# Mutating a minibinder against a Subtercola PilZ domain protein

The surface our binder covered was a patch of strands and a neighboring loop on a PilZ domain-containing protein from Subtercola, mixing hydrophobic side chains with charged ones. The 69-residue minibinder met it with a loop, a strand and a helix. All structures and binding changes here came from computation, not lab measurements.

Target sequence: MLARRTSAPPSSLRPMPPPAPTSNPDAEPAYAVPLRVDRGAAPVYRIINVGHEPLDGLTFSLIGSGVMQTGSPRRLDVGGTLDVIIRGEDLARRSVLVVRWFRPSGDEYLWRVSF

Starting binder: GITVEPERLSPNQARVVARSGGVTVELILDKEPPMAARVSSDDVDPRTRERLIFRLLGVAEQAAPDALQ

Predicted starting complex, target first:
């Protein structure tokens, strides 16, 4: 490995700029749930956006037994909360709550919430 | 029919992709943090789309223990 002449690098005429924020949506296989559920005032369950971006089209589906009061799809800004009222016996064993939302990119996600 | 494709990513993480009727649900199974499932679909009528999403979620979750073994 001696005495090699340096020559101009042909395909790297432009240095890469420093990377912007490291997120590359196409490169990331997983997305951590940006929501927290406060169950302390059951039958009122408070959903909190603890992530870093607003969520749109937030909808709730109760699968199994029980009754849920629902509204139109909601936007939930960072740090925002909304309440869902769910009544029923043995919800943890008999029911599944599914939360769906869209990220600002328009991609759709869901999360199965345990009671 | 429904197709289910489990894949182990690490000792504690798996991916399960379930598809039916132009709807896809991708579930990442991880103990911490909880991971959101991704949903995508072709042009499917909204009622059918919703039924398939929930069915696919259930199927993907039933495949989860095998994906981690």
């Amino acid at each position: 490995m001696l005495a090699r002449r340096t020559s101009a690098p042909p395909s790297s005429l432009r240095p890469m700029p420093p990377p912007a924020p490291t997120s590359n949506p196409d490169a990331e296989p997983a997305y951590a749930v940006p929501l927290r559920v406060d169950r302390g005032a059951a039958p009122v369950y408070r959903i909190i956006n603890v992530g870093h971006e607003p969520l749109d089209g937030l909808t709730f589906s109760l699968i199994g037994s029980g009754v849920m009061q629902t509204g139109s799809p909601r936007r939930l800004d960072v740090g925002g909360t909304l309440d869902v009222i769910i009544r029923g016996e043995d919800l943890a064993r008999r029911s599944v709550l599914v939360v769906r939302w869209f990220r600002p990119s328009g991609d759709e996600y869901l999360w199965r919430v345990s009671f | 029919g429904i197709t289910v494709e489990p894949e182990r990513l690490s000792p504690n993480q798996a991916r399960v992709v379930a598809r039916s009727g132009g709807v896809t649900v991708e579930l990442i199974l991880d103990k911490e943090p909880p991971m959101a499932a991704r949903v995508s679909s072709d042009d499917v009528d909204p009622r059918t789309r919703e039924r398939l999403i929930f069915r696919l979620l259930g199927v993907a979750e039933q495949a989860a223990p095998d994906a981690l073994q």

A script chose the mutations, always in the binder, and each mutant was built on and compared with the running best.

## Mutant 1

Valine 39 went to histidine and glutamate 61 to tyrosine. Val39 had hydrogen-bonded backbone to backbone with target Glu108 and packed against it and Leu110; Glu61 had formed a salt bridge with target Arg112.

Predicted affinity fell sharply, and no reliable pose emerged. Histidine may have been too bulky or polar for valine's place.

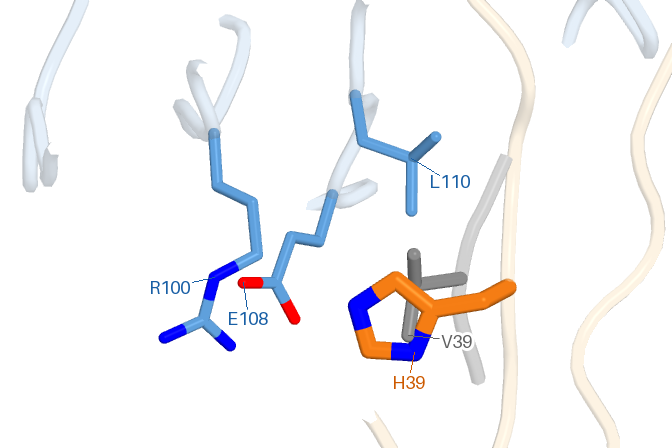
Valine 39 to histidine near Arg100, Glu108 and Leu110, with the old side chain gray, the new one orange and target residues blue. Only one of the repeated predictions is pictured each time, with dashes for its possible hydrogen bonds; the description keeps to bonds found in a majority of the models.

## Mutant 2

Proline 34, hydrogen-bonded to target Val33 through the backbone, became methionine. Leucine 57, resting on target Leu110, became glutamate.

With these mutations, affinity was expected to drop steeply. Met34 added target Trp111 and Glu57 reached target Arg112, but the binder's Glu61 lost its salt bridge. Placing a charge against hydrophobic Leu110 was probably costly.

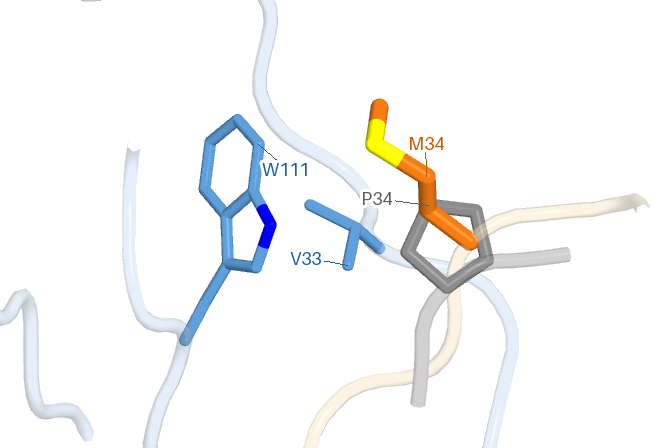
Proline 34 to methionine, with target Val33 and Trp111.

## Mutant 3

Glutamate 26 became threonine, alanine 36 methionine, and valine 39 and leucine 57 both phenylalanine. Glu26 had grazed target Pro29, Ala36 had nestled against target Tyr31, Trp101 and Tyr109, and the other two had shared target Leu110.

Computationally, this binder compared very poorly with the running best and had no dependable pose. Three larger side chains may have overcrowded the interface.

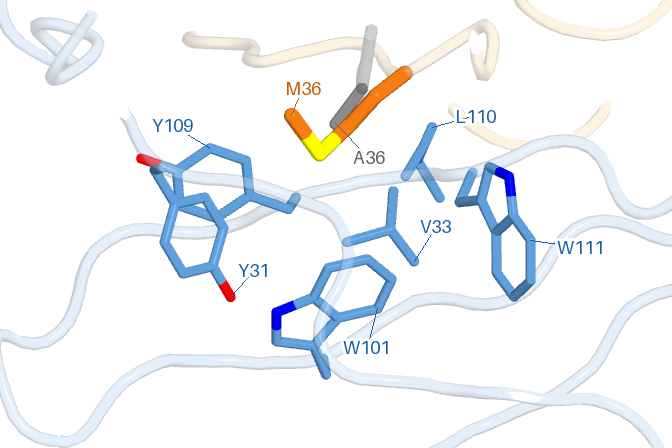
Alanine 36 to methionine among target Tyr31, Trp101 and Tyr109.

## Mutant 4

Glutamate 26 went to alanine, arginine 38 to glutamine, arginine 49 to asparagine and glutamate 61 to leucine. Glu26 had been peripheral, Arg38 had lain on target Tyr109, and Arg49 and Glu61 had paired with target Glu108 and Arg112, respectively.

Our calculations indicated that the set strongly disfavored complex formation, leaving the pose uncertain. Removing two salt bridges together may have contributed.

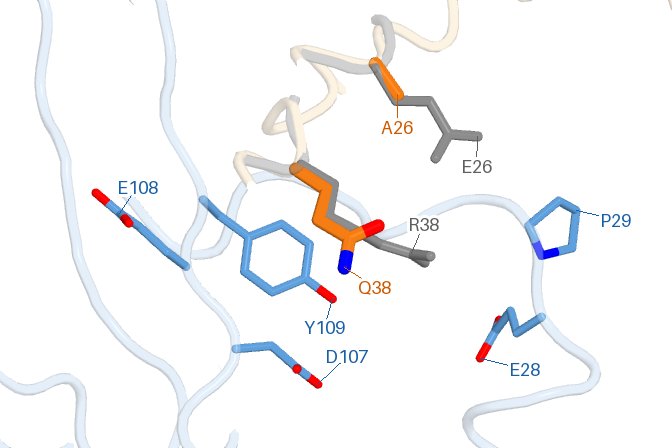
Arginine 38 to glutamine and glutamate 26 to alanine, overlaid on the earlier pose near target Pro29 and Tyr109.

## Mutant 5

Proline 33, against target Ala32, became isoleucine. Isoleucine 53, a helix residue brushing target Arg100, Glu108 and Leu110, became valine.

Bearing both, the binder was predicted to bind more strongly and became the running best. Val53 settled on target Leu110, although the binder's Ala37 stopped packing there and Ile33 only skimmed target Ala32. The shorter valine may have seated the helix better.

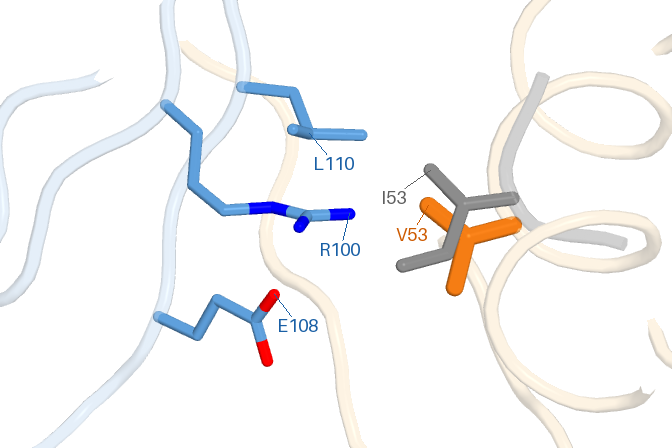
Isoleucine 53 to valine, with target Arg100, Glu108 and Leu110.

## Mutant 6

Isoleucine 28 became serine, alanine 36 leucine, arginine 49 tyrosine and phenylalanine 54 tryptophan. On the target, Ile28 had touched Ala30, Ala36 the aromatic cluster, Arg49 Glu108, and Phe54 Ser61, Ile63 and Val98.

Modelled affinity was reduced. Leu36 and Trp54 reached more target residues, but the pose shifted, Ser28 lost contact, and backbone hydrogen bonds to target Tyr31 and Val33 disappeared. Extra bulk may have displaced the binder's loop.

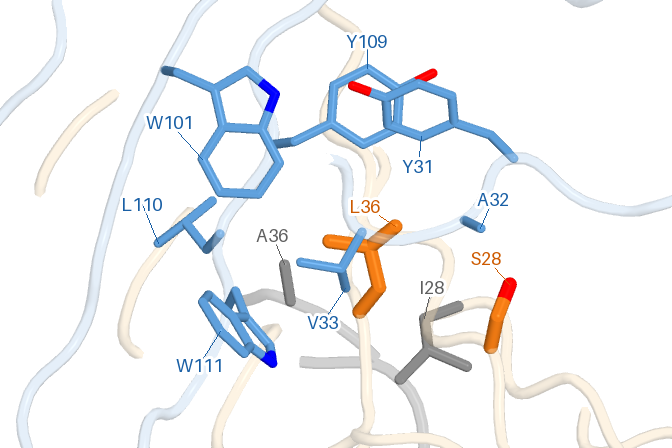
Alanine 36 to leucine and isoleucine 28 to serine, near target Tyr31, Trp101 and Tyr109.

## Mutant 7

Methionine 35, lying along target Ala30, Tyr31 and Ala32, became tyrosine. Glycine 58, just within reach of target Arg112, became threonine.

With this pair, affinity was expected to hold about steady, so neither was kept. Tyr35 retained methionine's partners and Thr58 hydrogen-bonded to target Arg112, while a shift took the binder's Phe54 off target Ser61. Gains and losses possibly cancelled.

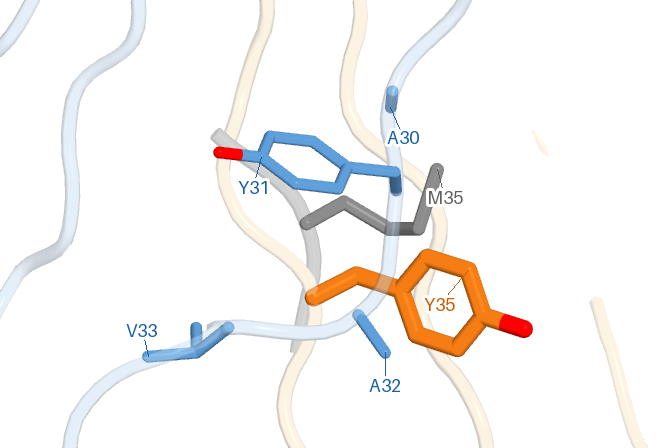
Methionine 35 to tyrosine along target Ala30, Tyr31 and Ala32.

## Mutant 8

Glutamine 13 went to arginine, serine 20 to alanine, alanine 36 to proline and glutamate 61 to isoleucine. The first two had lacked steady contacts; Ala36 had hydrogen-bonded to target Tyr31, and Glu61 had paired with target Arg112.

Computationally, this mutant bound more favorably and became the running best. Pro36 gave up the hydrogen bond but added target Ala32 and Val33 to its aromatic partners. Ile61 packed against target Arg112, Arg13 grazed target Ala30, and Ala20 stayed clear. Proline may have stiffened the loop helpfully, though no mutation was tested alone.

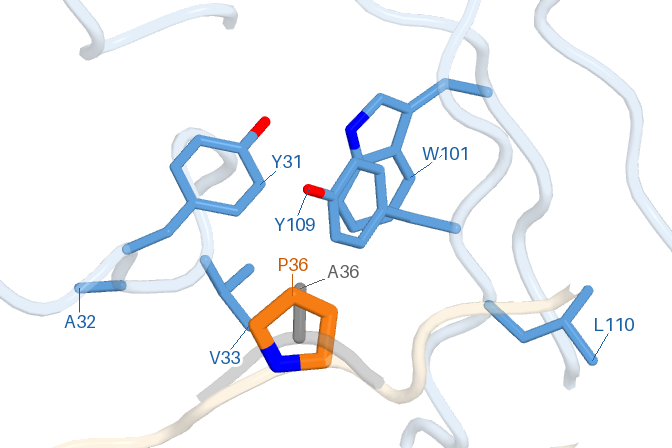
Alanine 36 to proline among target Tyr31, Ala32, Val33, Trp101 and Tyr109.

## Mutant 9

Arginine 13 became alanine, alanine 37 leucine, arginine 49 lysine and glutamate 50 glutamine. Arg13 had skimmed target Ala30, Ala37 had bonded to target Leu110's backbone, and Arg49 and Glu50 had paired with target Glu108 and Arg100, respectively.

Calculations indicated that these mutations heavily disfavored binding, and no convincing pose formed. Leucine may have crowded the paired strands, while glutamine could not sustain a salt bridge.

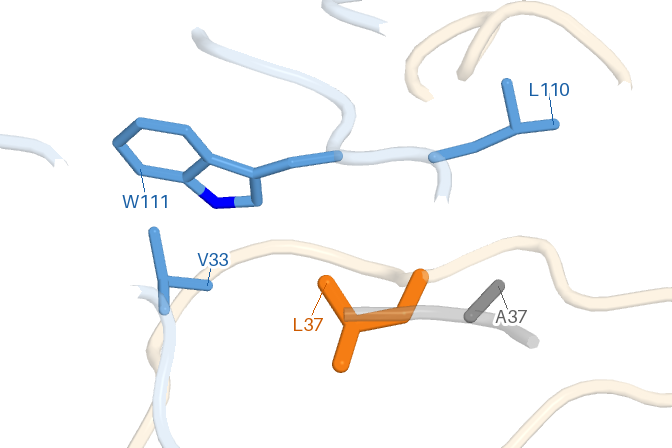
Alanine 37 to leucine, overlaid on the earlier pose beside target Val33, Leu110 and Trp111.

## Mutant 10

Proline 36 returned to alanine and isoleucine 61 to glutamate, while alanine 37 became proline and phenylalanine 54 leucine. Their main target partners had been the aromatic cluster, Arg112, Leu110 and the Ile63–Val98 patch, respectively.

This binder was predicted to bind less strongly. The Tyr31 hydrogen bond and Arg112 salt bridge returned, and Pro37 kept its backbone bond. However, Leu54 lost target Ser61, and the binder's Val53 and Leu57 each lost a contact, suggesting a looser helix.

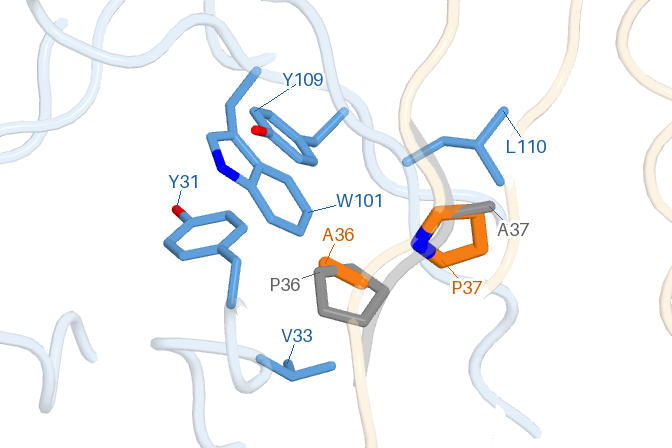
Proline 36 to alanine and alanine 37 to proline, near target Tyr31, Tyr109 and Leu110.

## Mutant 11

Valine 39, against target Glu108 and Leu110, became phenylalanine. Phenylalanine 54, spanning target Ser61, Ile63 and Val98, became methionine.

Computed affinity was greatly reduced. Phe39 kept valine's contacts, but the pose moved and Met54 held only target Ile63. The new ring may have wedged the helix away while methionine covered less of the patch.

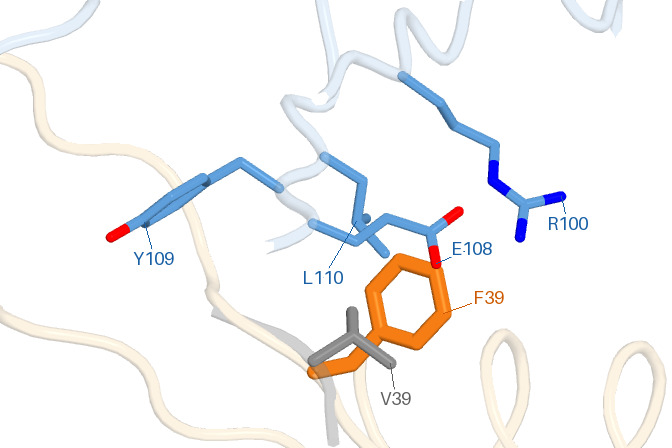
Valine 39 to phenylalanine, with target Arg100, Glu108 and Leu110.

## Mutant 12

Proline 34 went to valine and valine 39 to asparagine. They had made backbone hydrogen bonds to target Val33 and Glu108, respectively.

With both, affinity was expected to fall a long way. The binder docked differently, with Val34 in the target's aromatic cluster and Asn39 out of steady contact. Polar asparagine probably anchored the strand poorly.

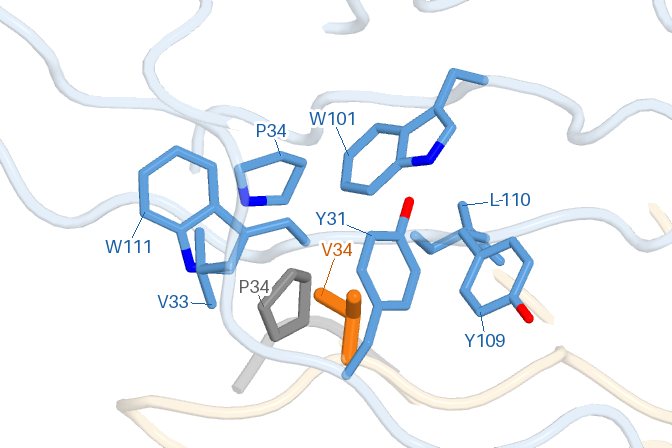
Proline 34 to valine, shown in the new pose near target Tyr31, Trp101 and Tyr109.

## Mutant 13

Proline 34 became glutamate, arginine 38 valine, valine 39 lysine and leucine 57 isoleucine. On the target, Pro34 had held Val33, Arg38 Asp107 and Tyr109, Val39 Glu108 and Leu110, and Leu57 Val98 and Leu110.

Computationally, the mutant bound far less favorably. The pose shifted, Glu34 and Lys39 made no lasting contacts, and Val38 and Ile57 touched only target Leu110. Charges likely suited the two nonpolar sites badly.

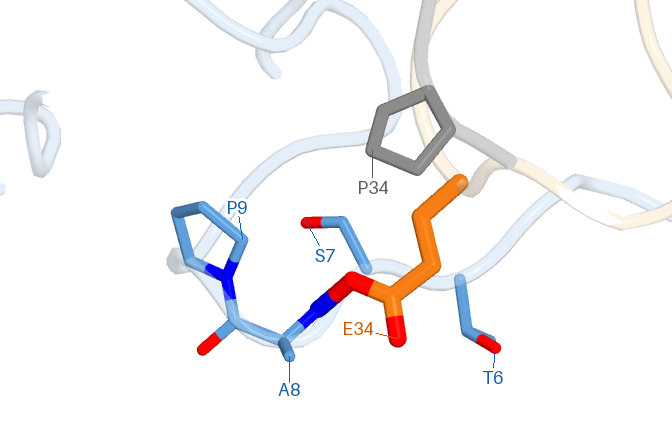
Proline 34 to glutamate, shown in the new pose near target Thr6, Ser7, Ala8 and Pro9.

## Mutant 14

Leucine 9 went to histidine, alanine 37 to lysine, valine 39 to tyrosine and arginine 49 to tryptophan. Leu9 had no steady partner; the others had held target Leu110 and Glu108.

Our calculations indicated that complex formation was strongly disfavored, with no trustworthy pose. Larger residues at 37 and 39 may have blocked strand pairing.

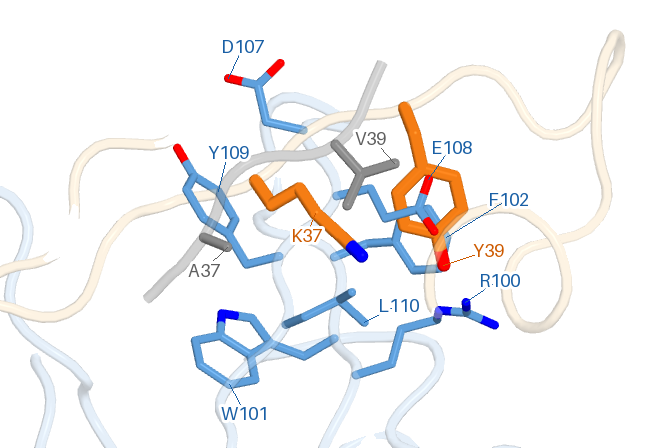
Alanine 37 to lysine and valine 39 to tyrosine, overlaid on the earlier pose near target Glu108 and Leu110.

## Mutant 15

Leucine 29, without a steady target contact, became arginine. Isoleucine 33, against target Ala32, reverted to proline.

So mutated, the binder was predicted to bind less strongly. Pro33 still touched target Ala32 and Arg29 found no partner, so the contacts did not explain the decline.

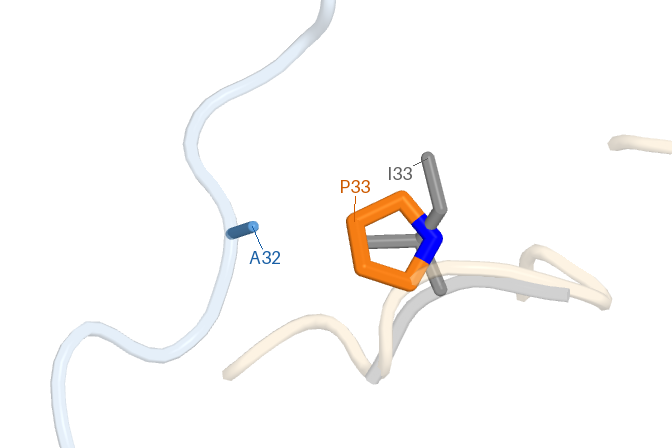
Isoleucine 33 to proline beside target Ala32.

## Mutant 16

Arginine 49 and phenylalanine 54 both became valine. Arg49 had paired with target Glu108 despite sitting near like-charged Arg100; Phe54 had covered the target's Ile63–Val98 patch.

Predicted affinity went down. In a shifted pose, Val49 hardly reached the target and Val54 kept only its Ile63 contact. Both were probably too short.

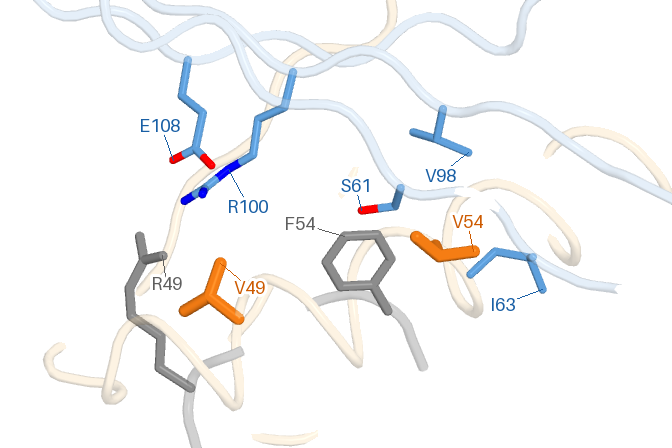
Phenylalanine 54 and arginine 49 to valine, with target Ile63, Val98, Arg100 and Glu108.

## Mutant 17

Methionine 35 became tyrosine, proline 36 alanine, and proline 46 and phenylalanine 54 both glutamate. The first two had lined the target's loop around Tyr31, Pro46 had no steady partner, and Phe54 had covered the hydrophobic patch.

With these four, affinity was expected to plunge. Tyr35 and Ala36 stayed on the loop and Glu46 touched nothing consistently, while Glu54 merely brushed target Ile63. A charge on that greasy surface was a likely cause.

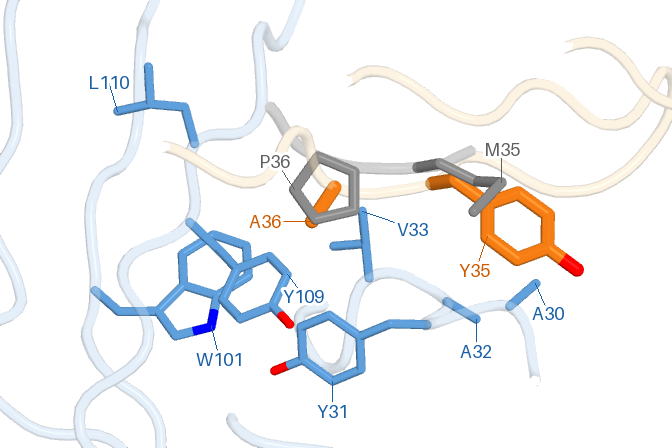
Proline 36 to alanine and methionine 35 to tyrosine, near target Ala30, Tyr31 and Trp101.

## Mutant 18

Alanine 37, bonded to target Leu110's backbone, became tyrosine. Leucine 57, packed on target Val98 and Leu110, became glutamine.

Computationally, this binder fell far below the running best and lacked a credible pose. Tyrosine may not have fitted, and glutamine probably weakened the hydrophobic packing.

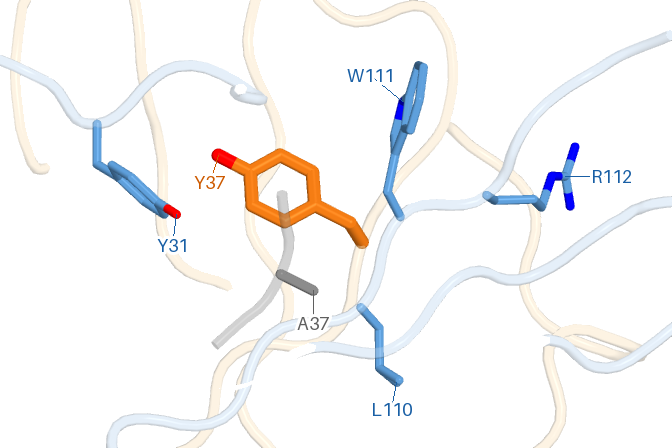
Alanine 37 to tyrosine, overlaid on the earlier pose near target Tyr31, Leu110 and Trp111.

## What this target wants

Mutant 8 was the overall best, with a confidently modelled interface and far better predicted binding than the start. It carried Ile33 and Val53 from mutant 5, plus Arg13, Ala20, Pro36 and Ile61.

Final binder: GITVEPERLSPNRARVVARAGGVTVELILDKEIPMPARVSSDDVDPRTRERLVFRLLGVAIQAAPDALQ

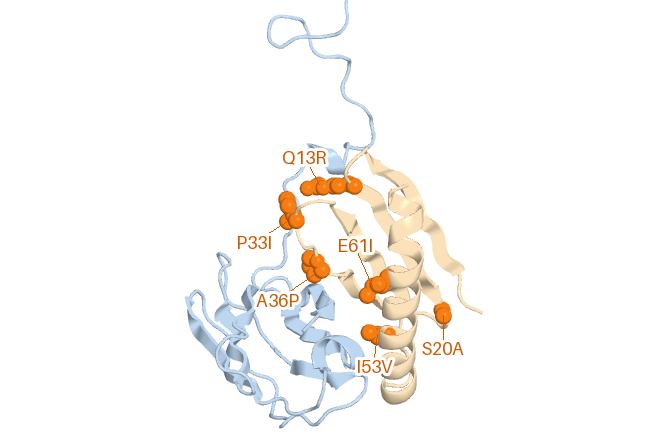
The final complex, with the target pale blue, the binder pale orange and mutated side chains as orange spheres.

Mutations always came in groups, so single-position preferences are inferences. The predictions favor a binder loop with Ile33, Pro34 and Pro36, the last against target Tyr31, Trp101 and Tyr109, while position 35 tolerated methionine or tyrosine. In the strand, they favor small Ala37 and compact, hydrophobic Val39, paired with the backbone of target Leu110 and Glu108.

In the helix, they favor Val53, Phe54 and Leu57 covering target Ile63, Val98 and Leu110. Around that core, binder Arg38, Arg49 and Glu50 formed salt bridges with target Asp107, Glu108 and Arg100, respectively, while Ile61 made one with Arg112 unnecessary.

The predictions argue against bulk at 37, bulk or polarity at 39, polar residues at 57, and replacing Phe54, even when the change adds contacts.